# Designing an antibody against a Bacillaceae acylphosphatase

Target acylphosphatase: MECWLMKVYGRVQGVGFRYFTQTEALTLNINGWAKNEDDGTVTVYAIGTASSLEAFLTKVETGPPFAKVKKVTVNKQEEWTNPSTFQIR

Starting antibody Fv: VH: EVQLVESGGGLIQPGGSLRLSCSASEFDFSASVMTWVRQAPGKGLEWVSIIVPGGDAYYADSVKGRFSISRDDSRNTLYLQMNSLRAEDTAVYYCARLRNRETNSGEYSTFDIWGQGTMVTVSS VL: QSALTQPPSASGSPGQSVTISCTGTRSDVGRYDPDSWYQQHPGKAPKLIISEASKRASGVPARFSGSKSGNRASLTVSGLQTEDEADYYCSSVNALIARAVFGTGTKVTVL

The site spans the target's Arg11–Gly16 loop, a helix bearing Arg18, Tyr19 and Phe20, and the Pro64–Phe66 loop. Antibody residues are marked VH or VL and numbered sequentially along each chain; unmarked residues are the target's. Each step modifies the parent, the best design so far. However plausible, the structures and binding effects are predictions, not measurements.

## VH: phenylalanine in place of Val33, aspartate in place of Glu107

What do a larger CDR-H1 residue and a shorter CDR-H3 acid do? The pair is computed to be strongly favorable and becomes the parent. VH Phe33 keeps valine's contact with Phe66, which VH Ile50 and Tyr58 now join, suggesting a fuller hydrophobic cluster. VH Asp107, like the glutamate, only grazes the target. Neither mutation can claim the gain alone.

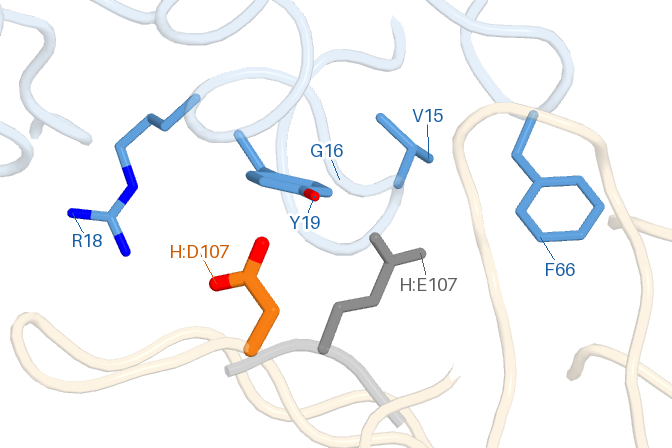
VH Asp107 replacing glutamate near Gly16, Arg18 and Tyr19, with the old side chain gray, the new orange and target residues blue. Here and below, any dashes link polar atoms that lie close in one sampled model; the text follows the consensus of the predictions, so the two can differ.

## VL: isoleucine in place of Leu96

Does branching matter in CDR-L3? This mutation comes out behind in the prediction. Both isomers rest against Tyr19 and Phe20, but VH Glu102 loses hydrogen bonds to the Val15 and Gly16 backbone. Branching nearer the main chain may shift the fit.

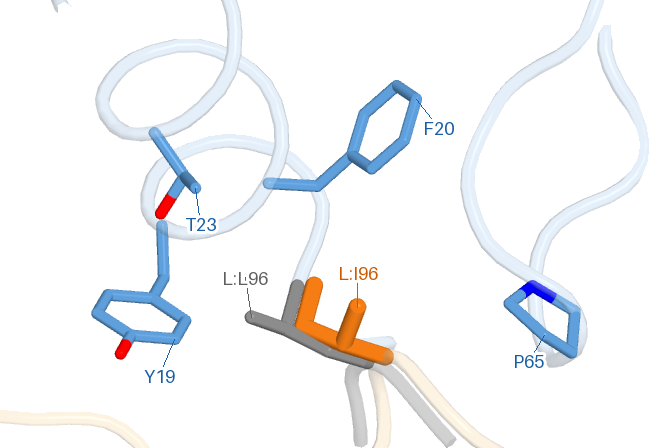
VL Ile96 replacing leucine beside Tyr19 and Phe20.

## VH: isoleucine in place of Asn104

How does a hydrophobic residue fare here in CDR-H3? It is computed to be favorable and is carried forward. Asparagine hydrogen-bonds to Arg18 and lies against Arg89, while isoleucine merely brushes these and Ile88. The contacts do not explain the gain.

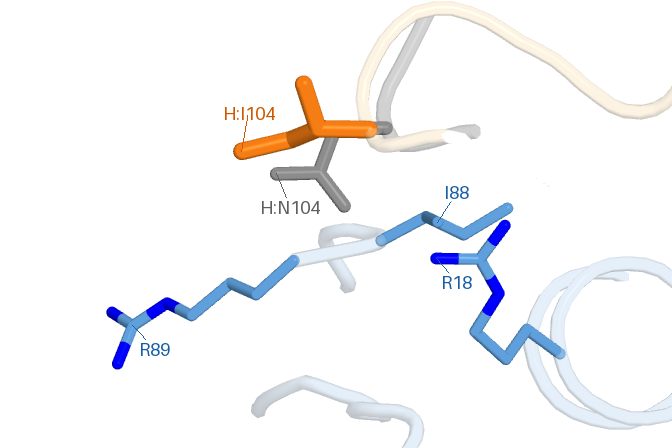
VH Ile104 replacing asparagine near Arg18, Ile88 and Arg89.

## VH: asparagine in place of Asp56, leucine in place of Thr103, phenylalanine in place of Asp107; VL: valine in place of Ile97

What happens when these mutations span CDR-H2, H3 and L3? The set is computed to be unfavorable. VH Asp56 and Asp107 give up salt bridges to Arg11 and Arg18, perhaps costing more than VH Phe107 recovers against Gly14–Gly16 and Tyr19. The backbone hydrogen bond from VH 103 moves from Arg18 to Tyr19, and VL 97 still just skims Pro65.

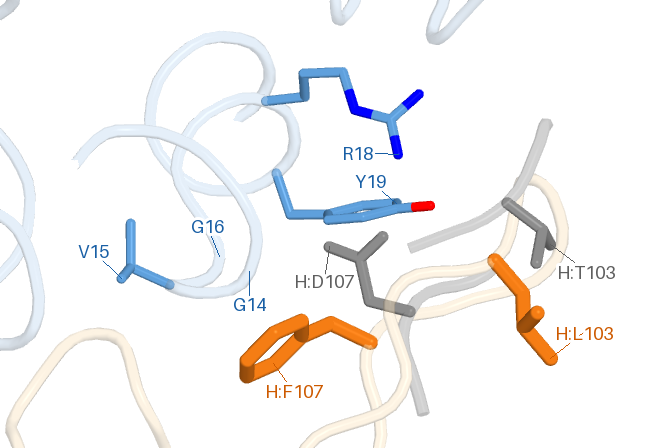
VH Phe107 and Leu103 replacing aspartate and threonine near Gly14–Gly16, Arg18 and Tyr19.

## VH: serine in place of Thr103, aspartate in place of Ile104

And two small polar residues in CDR-H3? They come out about level in the prediction, so the parent stays. VH Ser103 lacks threonine's backbone bond to Arg18, and VH Asp104 finds no stable partner despite the nearby arginines. This stretch seems fairly tolerant.

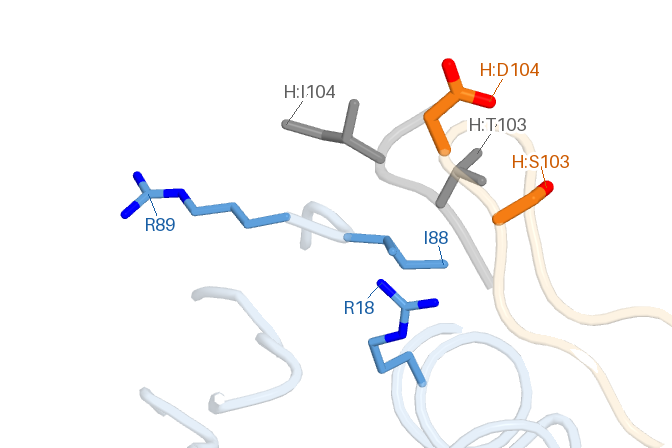
VH Ser103 and Asp104 replacing threonine and isoleucine near Arg18, Ile88 and Arg89.

## VL: tyrosine in place of Leu96

Does an aromatic ring suit CDR-L3? The variant comes out far behind in the prediction. Tyrosine retains Tyr19 and Phe20, reaches Thr23 and hydrogen-bonds to Glu24, while VH Asp56 loses its salt bridge to Arg11. The rigid ring may displace the antibody despite its added contacts.

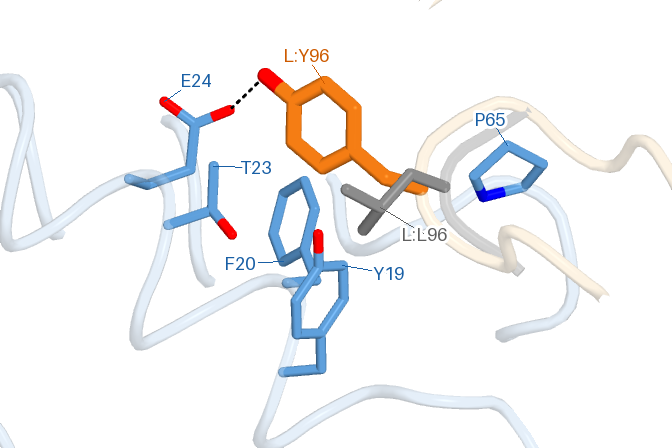
VL Tyr96 replacing leucine beside Tyr19, Phe20, Thr23 and Glu24.

## VH: tyrosine in place of Phe33, leucine in place of Ile104

What about a CDR-H1 hydroxyl with a CDR-H3 isomer swap? Together they are computed to be strongly unfavorable. VH Tyr33 adds hydrogen bonds to Arg11 and the Phe66 backbone, but CDR-H2 loses its bonds to Arg11 and Pro65. The hydroxyl may compete with those pairings, though VH Leu104, now without lasting contact, could share the blame.

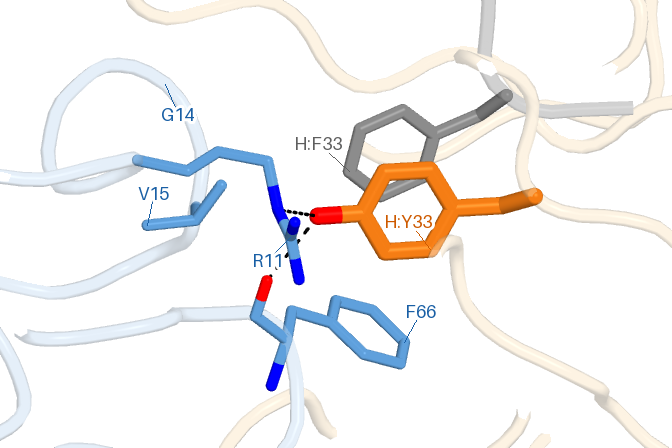
VH Tyr33 replacing phenylalanine near Arg11 and Phe66.

## VH: tyrosine in place of Asp107; VL: isoleucine in place of Leu96

How do these CDR-H3 and L3 mutations combine? The prediction puts them far behind. VH Tyr107 covers Gly14–Gly16 and Tyr19 and bonds to the Gly14 backbone, but forfeits aspartate's salt bridge to Arg18. VL Ile96, already unfavorable alone, keeps Phe20 but loses Tyr19.

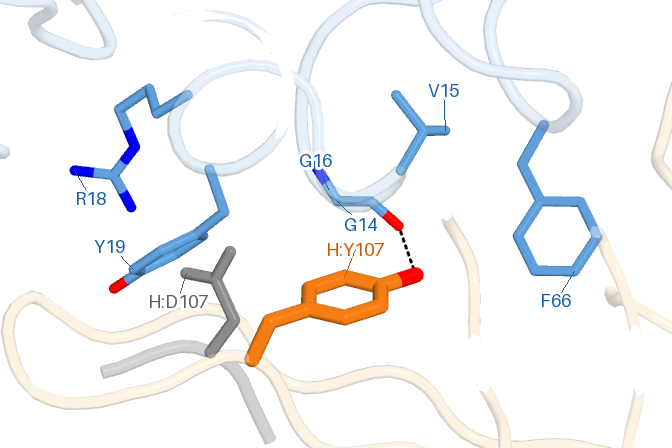
VH Tyr107 replacing aspartate near Gly14–Gly16, Arg18 and Tyr19.

## VH: methionine in place of Phe33; VL: valine in place of Arg31

Do aliphatic residues suit CDR-H1 and L1? This pairing is computed to be very unfavorable. VH Met33 still meets Phe66, though perhaps less snugly than a ring, and VL Val31 loses arginine's faint contact with Tyr19. CDR-H3 also sheds hydrogen bonds to Gly14.

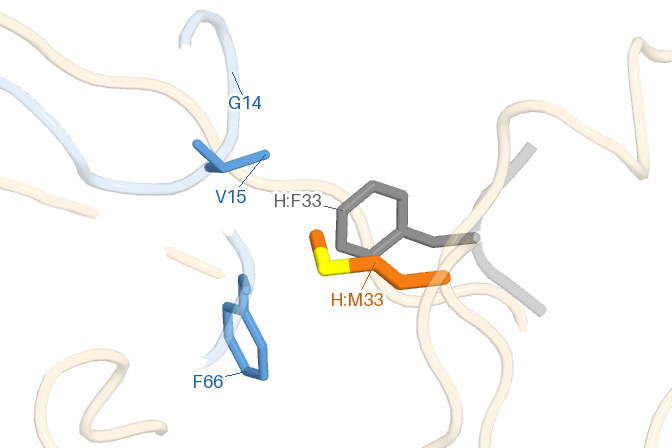
VH Met33 replacing phenylalanine near Gly14, Val15 and Phe66.

## VH: isoleucine in place of Tyr58; VL: valine in place of Leu96

What follows from smaller residues in CDR-H2 and L3? The design comes out far behind in the prediction. VH Ile58 keeps Phe66 but loses tyrosine's packing and backbone hydrogen bond at Pro65, a plausible cost. VL Val96 still touches Tyr19 and Phe20, yet, as with isoleucine alone, VH Glu102 lets go of Val15 and Gly16.

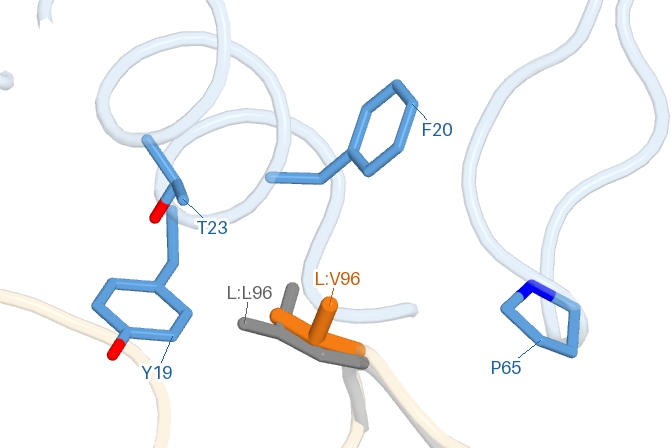
VL Val96 replacing leucine beside Tyr19 and Phe20.

## VH: aspartate in place of Phe33, proline in place of Ile50, arginine in place of Pro53, methionine in place of Asp56

How does remodeling CDR-H1 and H2 turn out? It is computed to be heavily unfavorable, and no reliable binding arrangement emerges. In the parent, VH Phe33 and Ile50 press on Phe66, while VH Pro53 and Asp56 hold Arg11. Putting an acid beside the ring and a positive charge beside the arginine probably disrupts both.

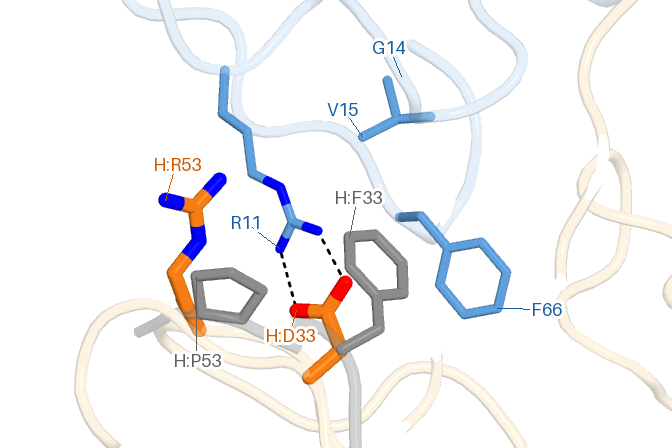
VH Asp33 and Arg53 replacing phenylalanine and proline near Arg11 and Phe66.

## VH: leucine in place of Asn100, alanine in place of Glu102

What if two polar CDR-H3 residues turn nonpolar? The pair comes out ahead in the prediction and becomes the parent. Both old residues hydrogen-bond to the Gly14 backbone, VH Glu102 also to Val15, Gly16 and Asn36; their replacements make only light contact. VH Asp107 now packs against Gly14, and the VH Ile104 backbone bonds to Arg18. Burying polar groups costs hydration, so the lost bonds may have been worth little.

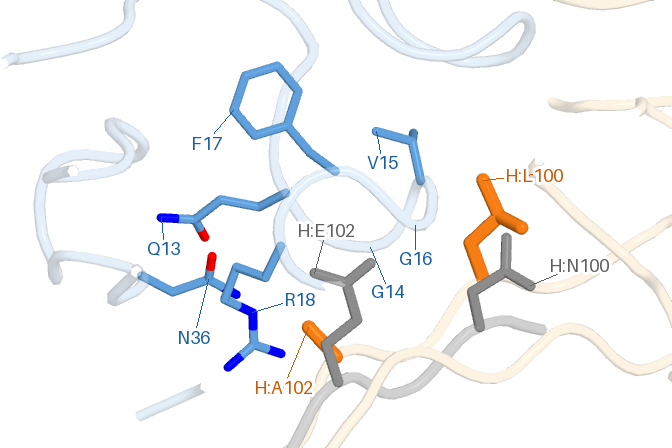
VH Ala102 and Leu100 replacing glutamate and asparagine near Gly14–Gly16, Arg18 and Asn36.

## VH: glycine in place of Ser105, glutamate in place of Gly106; VL: leucine in place of Ala95, methionine in place of Leu96

What comes of changing both CDR3 loops this way? The combination is computed to be favorable and is kept. VL Leu95 extends alanine's Phe66 contact to Val15 and Gly16, and VL Met96 adds Gly16 and Pro64 to Tyr19 and Phe20. VH 105 and 106 remain peripheral, near Arg18 and Ile88. Fuller VL packing is a likely explanation, though no mutation is isolated.

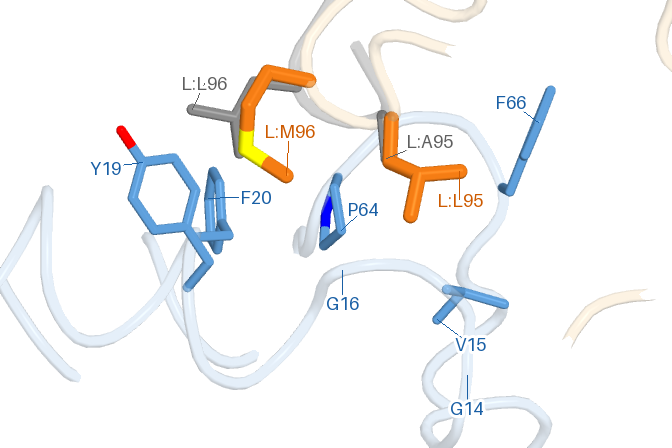
VL Met96 and Leu95 replacing leucine and alanine amid Val15, Gly16, Tyr19, Phe20, Pro64 and Phe66.

## VH: tryptophan in place of both Leu98 and Asp107

How do two large rings fare in CDR-H3? They come out far behind in the prediction. VH Trp98 engages Phe66 more than leucine does, but VH Trp107 trades aspartate's hold on Gly14, Gly16 and Arg18 for Tyr19 alone. Backbone bonds from VH Thr103 and Ile104 to Arg18 also vanish, suggesting a displaced loop.

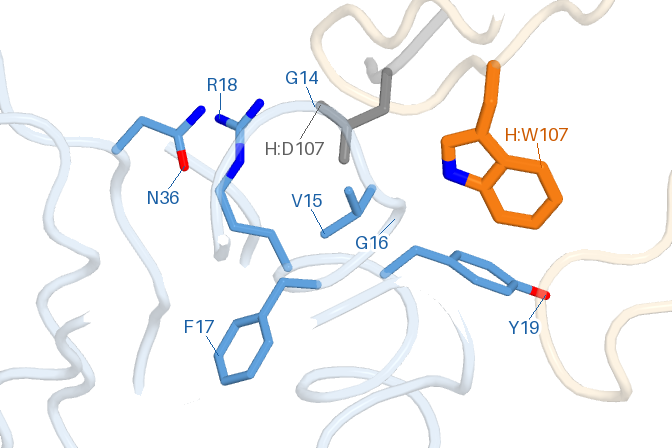
VH Trp107 replacing aspartate near Gly14–Gly16, Arg18 and Tyr19.

## VH: asparagine in place of Tyr58, phenylalanine in place of Asp107

And an amide in CDR-H2 with a ring in CDR-H3? These are computed to be strongly unfavorable, with no trustworthy placement on the target. They remove the side chains gripping Pro65 and Phe66 on one side and Gly16 and Arg18 on the other, probably both anchors.

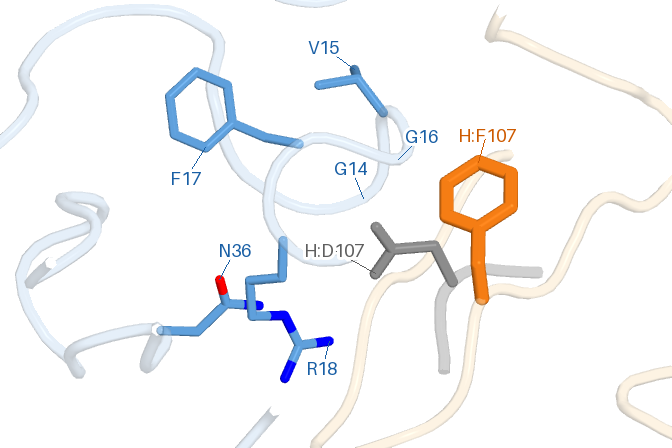
VH Phe107 replacing aspartate, overlaid on the parent's pose near Gly14–Gly16 and Arg18.

## The resulting design

The best design carries VH Phe33, Leu100, Ala102, Ile104, Gly105, Glu106 and Asp107, plus VL Leu95 and Met96. It comes out far ahead of the start in the prediction, with a confidently modelled interface.

Its sequence: VH: EVQLVESGGGLIQPGGSLRLSCSASEFDFSASFMTWVRQAPGKGLEWVSIIVPGGDAYYADSVKGRFSISRDDSRNTLYLQMNSLRAEDTAVYYCARLRLRATIGEDYSTFDIWGQGTMVTVSS VL: QSALTQPPSASGSPGQSVTISCTGTRSDVGRYDPDSWYQQHPGKAPKLIISEASKRASGVPARFSGSKSGNRASLTVSGLQTEDEADYYCSSVNLMIARAVFGTGTKVTVL

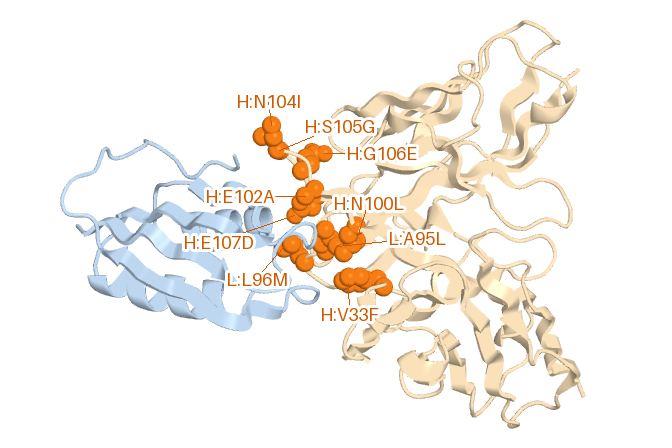
The final complex, with the target pale blue, the antibody pale orange and mutated side chains as orange spheres.

## What this target wants

The predictions favor a hydrophobic collar around Phe66, built from VH Phe33, Ile50, Val52 and Tyr58 with VL Leu95 and Ala98. VH Tyr58 also supplies a hydrogen bond to the Pro65 backbone, and the VH Pro53 backbone one to Arg11.

At Gly14–Gly16 and Arg18, they favor a short acid at VH 107, nonpolar residues at VH 100 and 102, and backbone bonds from VH 103 and 104. Against Tyr19 and Phe20, leucine or methionine suits VL 96.

They disfavor tyrosine or beta-branched residues at VL 96. Aromatics at VH 107 and replacements for VH Phe33 or Tyr58 also fall behind, though always alongside other mutations. Extra hydrogen bonds alone do not assure better predicted binding.